# A nanobody against a helical face of a DUF732 protein

The surface covered by this nanobody, on a DUF732 domain-containing protein from Auritidibacter, is largely helical, with acidic side chains set among histidines, tyrosines and leucines. All structures here are computed, and each verdict rests on a prediction about the interface, with no measurement of affinity behind it.

Target sequence, possibly a single domain: MNTTTRTLTAISVATLALTGCTQTQEEPTTPQTSPDTTLQDNAYIQQLGDHYVTGNREELLHIGYEHVCYLLEEQHTINGRVIEGTISSTADNNDIQPYTAGRIVEASTDYLCPEVQNNFEPDVYQTGPYKNKTFY

Starting nanobody: QVQLQESGGGLVQAGGSLRLSCAASGTTVSSYSTGWYRQAPGKQREWVAGITTLGTTLYADFVKGRFTISRDNAKNTVFLQMNSLKPEDTAVYYCNRRDDYRSRHTGPWGKGTQVTVSS

Computed backbone of the complex, before any changes:
Amino acid sequence: MNTTTRTLTAISVATLALTGCTQTQEEPTTPQTSPDTTLQDNAYIQQLGDHYVTGNREELLHIGYEHVCYLLEEQHTINGRVIEGTISSTADNNDIQPYTAGRIVEASTDYLCPEVQNNFEPDVYQTGPYKNKTFY
Amino acid sequence: QVQLQESGGGLVQAGGSLRLSCAASGTTVSSYSTGWYRQAPGKQREWVAGITTLGTTLYADFVKGRFTISRDNAKNTVFLQMNSLKPEDTAVYYCNRRDDYRSRHTGPWGKGTQVTVSS
Repeated sequence: MNTTTRTLTAISVATLALTGCTQTQEEPTTPQTSPDTTLQDNAYIQQLGDHYVTGNREELLHIGYEHVCYLLEEQHTINGRVIEGTISSTADNNDIQPYTAGRIVEASTDYLCPEVQNNFEPDVYQTGPYKNKTFY
Repeated sequence: QVQLQESGGGLVQAGGSLRLSCAASGTTVSSYSTGWYRQAPGKQREWVAGITTLGTTLYADFVKGRFTISRDNAKNTVFLQMNSLKPEDTAVYYCNRRDDYRSRHTGPWGKGTQVTVSS
């Protein structure tokens, strides 16, 4: 089975739903609504459940978006050390087990911010959460 | 109307310290993520540090250990404490609102605050 997450599937569903324009969204007199992320959020939560990660839906989404995606989007290059550092910081800052943090990091890059995979170096697939994604 | 005002820059010798402030008005600073960015002449603006709505702090590798981001809700202000400054830290520093990933709001950039580190 090809475990490499194809950006085509994730990009076509999540990343094209809404591309907010940064020039117009600071306007205080018209509320800016968030894009509809229902499908990607549900997939993220389902993948975490498939790996026995349980918890409050809103907290898990906050960790995924506000910690994992925020950090990885700011990286120019994402190698195995960046991934391991992200797992460690996610675990430490949210007081969760490293295994659970690894599942959250993987699910975040699969469903919440799949575009960060465009910056993945090959050694990412030697890190624990991504090892099985490279079997062909 | 939401506004962020950077202050606290200046001229400092290498090894010195500065504390930058990002004062917010028209919103509560804890309602969104705040990022610090910098831009040196002729270079692209680069992310330095961030603080999320939950209070999680995040740092770029080149400044980790030297800079500390914090938020004071009573003052409605985000700070960047910069220690052990190096000449390569010389840049204009900006703060900007960073909404959650879903909305991707990055507001207009302010004038920033100049940090100059002499050797």

Residues are numbered sequentially along each chain, without an antibody numbering scheme. The surface centres on target residues E58 to H76, with D41, R81, S89, N93 and E115 around them. A script chooses the swaps, all in the binder, and each candidate is built on and compared with the incumbent, the best design so far. The first incumbent is the starting nanobody, which has no reliably predicted position on the target.

1. The swaps R97->E and R98->F in CDR3 have a negative predicted effect. They replace positively charged side chains with an acid and an aromatic ring, plausibly a poor trade near an acidic surface. Neither design docks convincingly, however, so no contacts support that reading.

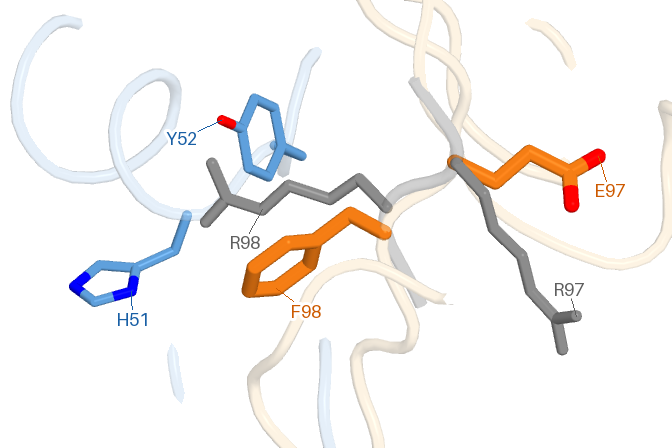
Binder swaps R97->E and R98->F with target H51 and Y52, the old binder overlaid on the new pose; in the close-ups, old side chains are gray, new ones orange and target residues blue. These views use one predicted model apiece and draw its polar contacts as dashes; the description keeps to bonds found in a majority of the models.

2. For G35->N in CDR1 with G50->T in CDR2, the predicted effect is negative. Both add side chains where glycine has none, but the binder's placement remains uncertain and the cause cannot be traced.

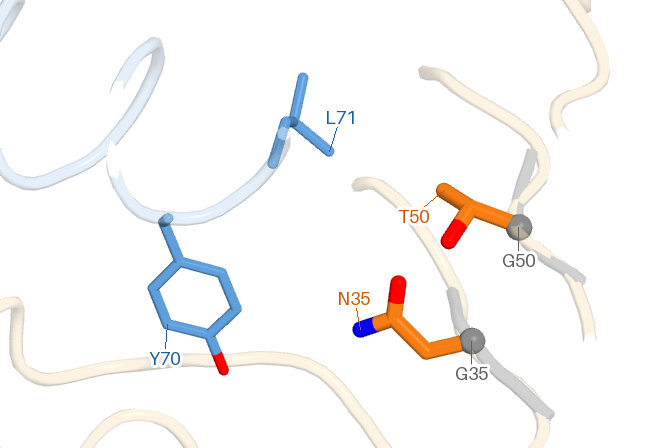
Binder swaps G35->N and G50->T with target Y70 and L71, the old binder overlaid on the new pose.

3. Combining R98->H and D100->K in CDR3 gives a negative predicted effect. The loop gives up an arginine and reverses a nearby charge, still without settling on the target, so there are no dependable contacts to compare.

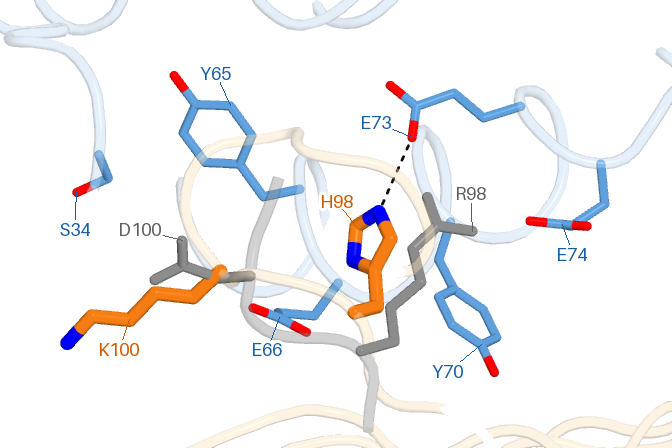
Binder swaps R98->H and D100->K with target S34, Y65, E66, Y70, E73 and E74.

4. With L58->V in CDR2 and G107->H in CDR3, the predicted effect is negative. One swap shortens a hydrophobic side chain and the other replaces a flexible glycine. No credible complex emerges to explain the result, and the starting nanobody remains the incumbent.

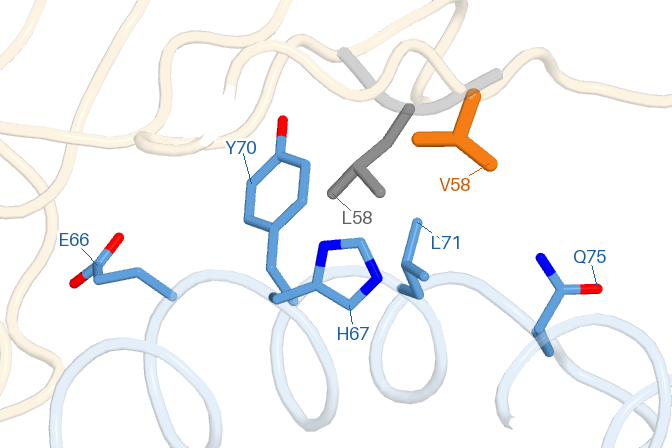
Binder swap L58->V with target E66, H67, Y70, L71 and Q75.

5. The single CDR1 swap S33->Q has a positive predicted effect. The binder now takes up a defined position, with Q33 lying against target E66 and Y70 and hydrogen bonding to the backbone of E66. Glutamine probably reaches a stretch of helix that serine is too short to engage. This candidate becomes the incumbent.

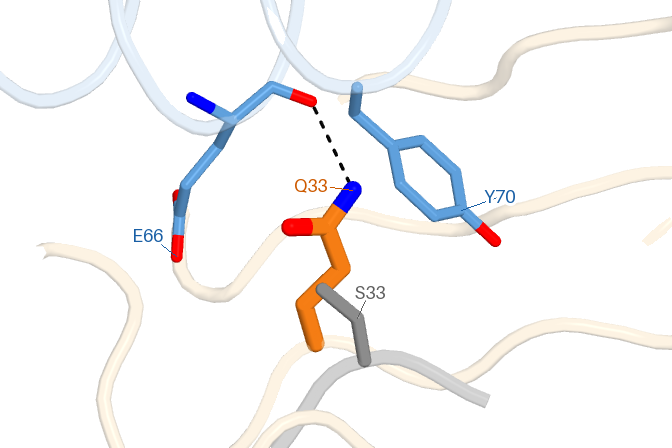
Binder swap S33->Q with target E66 and Y70.

6. For T56->I in CDR2, the predicted effect is strongly negative. The incumbent's T56 rests on target N93 and hydrogen bonds to N94, whereas the candidate can no longer be placed reliably. Isoleucine lacks the threonine hydroxyl, and this version of the interface may depend on that polar link.

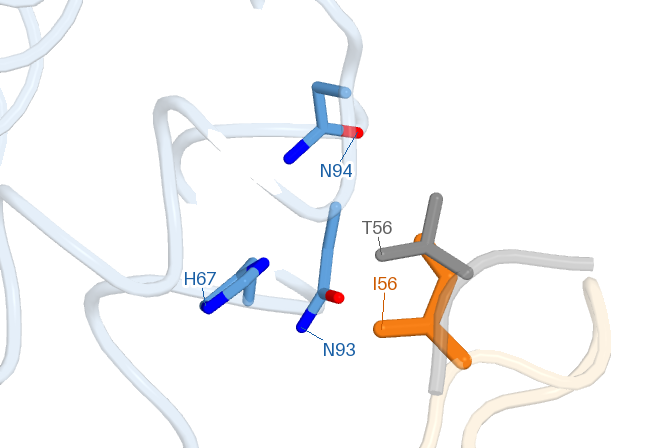
Binder swap T56->I with target H67, N93 and N94.

7. Pairing T56->I with T57->K produces a negative predicted effect. This time a complex forms, with I56 against target N93 but no bond to N94. Position 57 loses its backbone hydrogen bond to N93, which the lysine only grazes. Elsewhere, binder Y37 moves its hydrogen bond from target Y70 to E74, and binder T53 loses its bond to target H62. The lost polar links may outweigh the gain, and the incumbent stands.

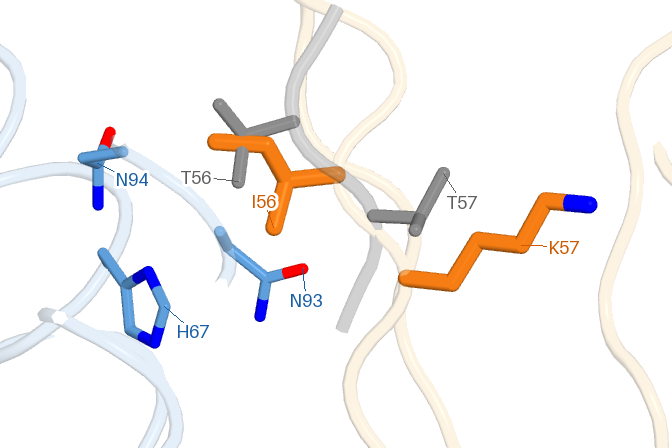
Binder swaps T56->I and T57->K with target H67, N93 and N94.

8. When Q33->I accompanies T56->I, the predicted effect is positive. I33 gives up the hydrogen bond to the target backbone but still fits against E66 and Y70, while I56 rests on N93. Binder Y37 again turns to target E74, binder T53 loses target H62, and binder R102 loses a salt bridge to target E58. Since T56->I alone is damaging, the difference points to I33, at least in this pairing. Its nonpolar side chain may suit the tyrosine ring and the glutamate's carbon stem better than an amide does. Both swaps are carried forward.

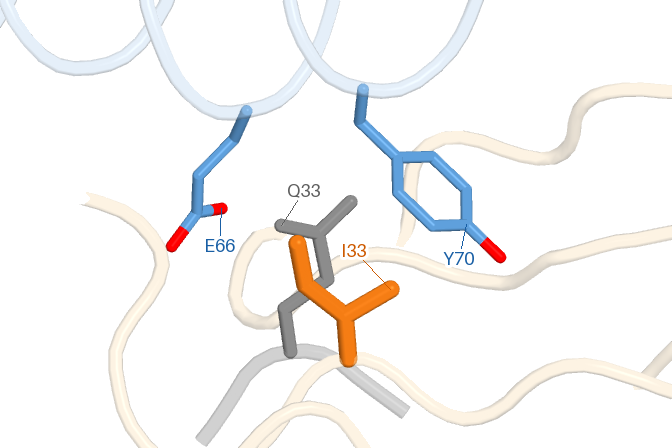
Binder swap Q33->I with target E66 and Y70.

9. The CDR2 swaps T53->S and L58->V have a large negative predicted effect. S53 keeps the hydrogen bonds to target E66 but loses threonine's close packing against it, and V58 still meets target H67 and Y70, as leucine does. Each swap removes a carbon, so a looser fit is plausible, although these modest contact changes hardly account for so large a setback.

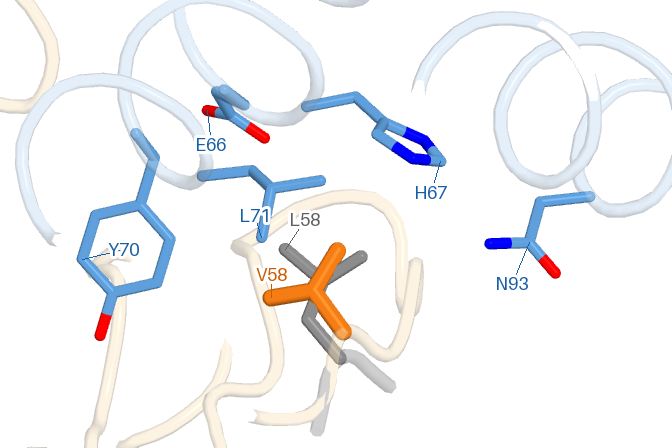
Binder swap L58->V with target E66, H67, Y70, L71 and N93.

10. For T34->I in CDR1 with Y101->Q in CDR3, the predicted effect is positive. Position 34 only brushes target Y70, before and after. Q101 stays against target E66 but gives up the tyrosine's hydrogen bond to H62 and its packing on Y65. Binder R104 exchanges a salt bridge with target E115 for a hydrogen bond to the backbone of E73, and binder R102 no longer packs against target T37. These contacts offer no clear explanation, and neither swap can be credited separately. Both enter the incumbent.

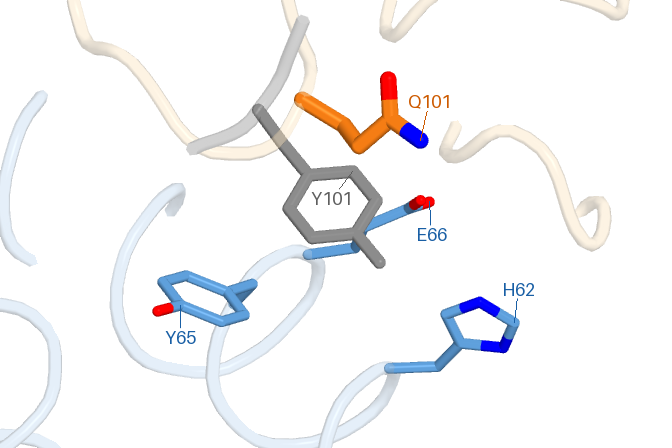
Binder swap Y101->Q with target H62, Y65 and E66.

11. The swap I33->F has a strongly negative predicted effect. Isoleucine's contacts with target E66 and Y70 give way to a complex with no dependable arrangement. Both side chains are hydrophobic, so the likely difficulty is shape: a rigid ring may be too bulky here.

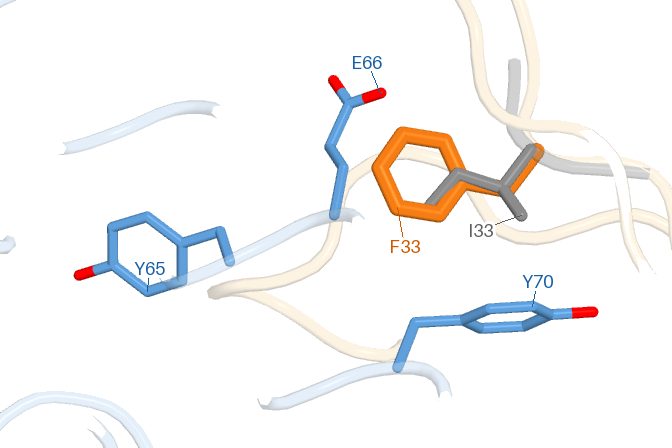
Binder swap I33->F with target Y65, E66 and Y70, overlaid on the earlier design's pose.

12. Together, L54->I in CDR2 and R102->S in CDR3 have a large negative predicted effect. I54 lies against target H62, as leucine does. R102 forms a salt bridge with target D41, hydrogen bonds to T37 and leans on Y65, whereas serine retains only a glancing contact with T37. Binder R104 switches back from the backbone of target E73 to E115. Losing the long, charged arginine is the likelier cause, though the pairing leaves this unproven.

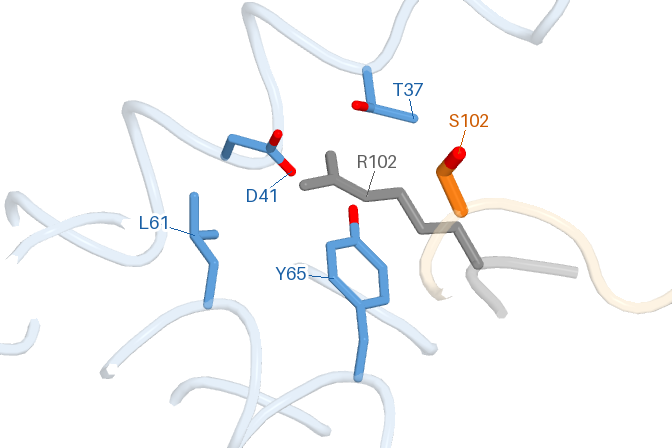
Binder swap R102->S with target T37, D41, L61 and Y65.

13. With I33->S, the predicted effect is sharply negative. Restoring the original serine removes the packing on target E66 and Y70, and the binder's position becomes uncertain again. Taken with the glutamine, isoleucine and phenylalanine results, this suggests a space that needs filling by a side chain of intermediate size.

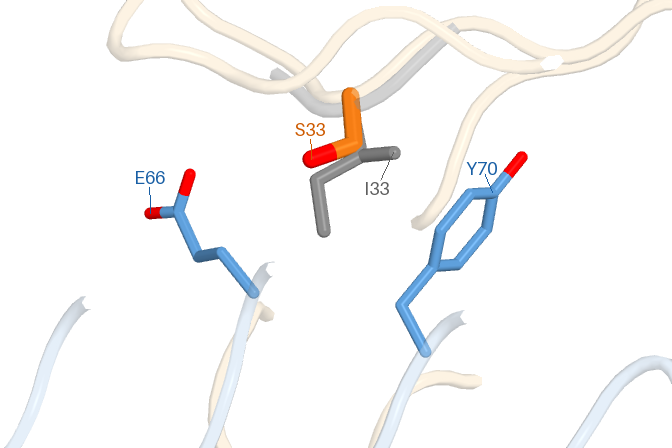
Binder swap I33->S with target E66 and Y70, overlaid on the earlier design's pose.

14. For R98->W and Q101->Y in CDR3, the predicted effect is strongly negative. The incumbent's R98 lies along target Y70 and forms salt bridges with E73 and E74, while Q101 rests on E66. The candidate has no trustworthy placement. Earlier incumbents dock with Y101, so suspicion falls mainly on tryptophan, which cannot pair with the glutamates' charges, although it is not tested alone.

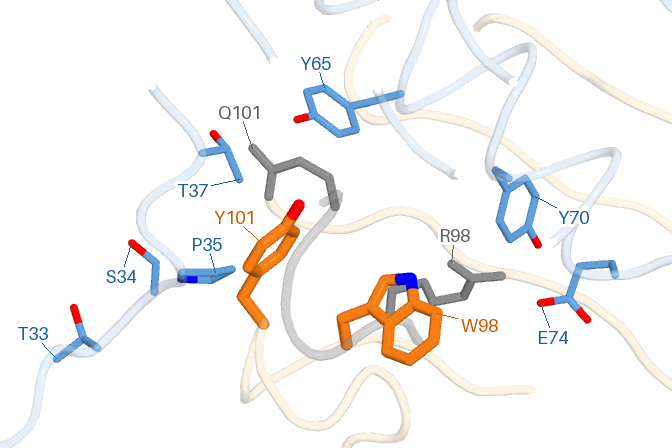
Binder swaps R98->W and Q101->Y with target T33, S34, P35, T37, Y65, Y70 and E74, overlaid on the earlier design's pose.

15. The pair T53->Y and L58->N has a large negative predicted effect. T53 grips target E66 through hydrogen bonds and packing, and L58 covers target H67, Y70 and L71. After the swaps, no convincing complex remains. Tyrosine may crowd the glutamate, and asparagine is a poor chemical match for the largely nonpolar patch, so either could be responsible.

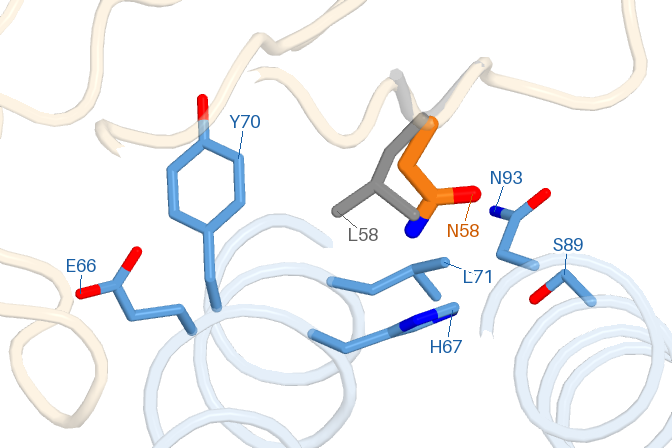
Binder swap L58->N with target E66, H67, Y70, L71, S89 and N93, overlaid on the earlier design's pose.

16. The CDR2 swap L54->D has a positive predicted effect. Leucine simply rests on target H62, while aspartate keeps that contact and hydrogen bonds to H62 and H67. Histidines can donate hydrogen bonds to a carboxylate, and this apparently outweighs repulsion from nearby target E66. Binder I56 also gains contact with target H67 and binder R104 regains its salt bridge to target E115, while binder T57 loses its backbone bond to target N93. The candidate becomes the incumbent.

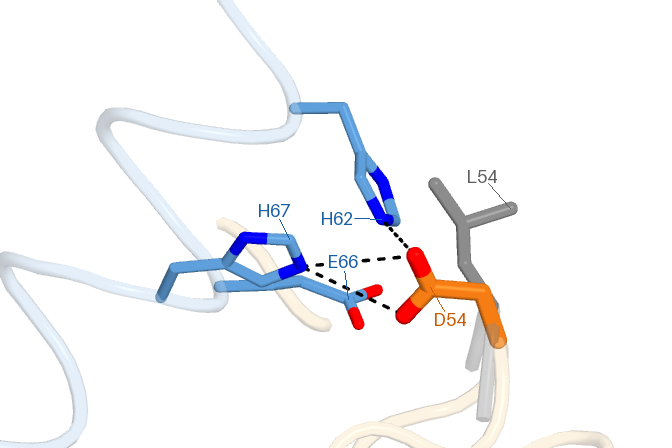
Binder swap L54->D with target H62, E66 and H67.

17. For T57->N, the predicted effect is essentially neutral. Either residue makes only marginal contact with target N93, which may explain the indifference. In CDR3, binder D100 gains a hydrogen bond to target S34, and binder Q101 shifts from target E66 to Y65, with no clear net benefit. The incumbent keeps T57.

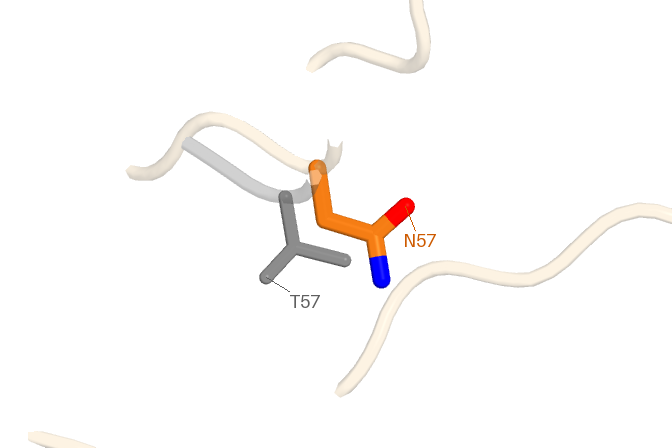
Binder swap T57->N, with no target residue close enough to be drawn.

The best design overall is candidate 16, which differs from the start by S33->I, T34->I, L54->D, T56->I and Y101->Q. The combined predicted effect is strongly positive, and its interface is modelled with confidence.

Final nanobody: QVQLQESGGGLVQAGGSLRLSCAASGTTVSSYIIGWYRQAPGKQREWVAGITTDGITLYADFVKGRFTISRDNAKNTVFLQMNSLKPEDTAVYYCNRRDDQRSRHTGPWGKGTQVTVSS

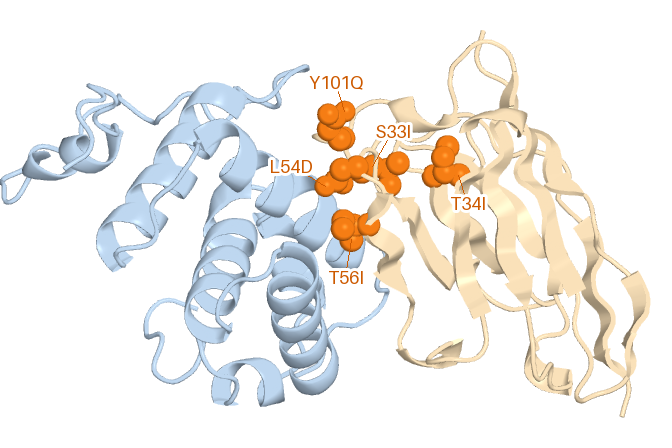
The whole final complex, with the target pale blue, the binder pale orange and the side chains that differ from the start as orange spheres.

The predictions favor a binder that packs closely around target E66 and Y70 and meets the surrounding polar groups with complementary side chains. The clearest evidence, from single swaps, supports a medium-sized residue such as isoleucine at binder position 33 and an aspartate at position 54, facing target H62 and H67. Paired swaps suggest keeping binder T53 against target E66, L58 over target Y70 and L71, R98 beside target E73 and E74, and R102 beside target D41.

Other contacts complete the modelled interface without being varied. Binder R104 pairs with target E115, and the framework contributes Y37 and W47 around target Y70, L71 and E74, Q44 and R45 at target H76, and D61 opposite target R81. Binder I56 helps only in the company of I33, I34 and Q101 are supported only as a pair, and position 57 accepts threonine or asparagine. The predictions argue against a very small or bulky aromatic residue at position 33 and, less directly, against trimming or greatly altering the side chains at 53 and 58, or removing the arginines that face the target's acids.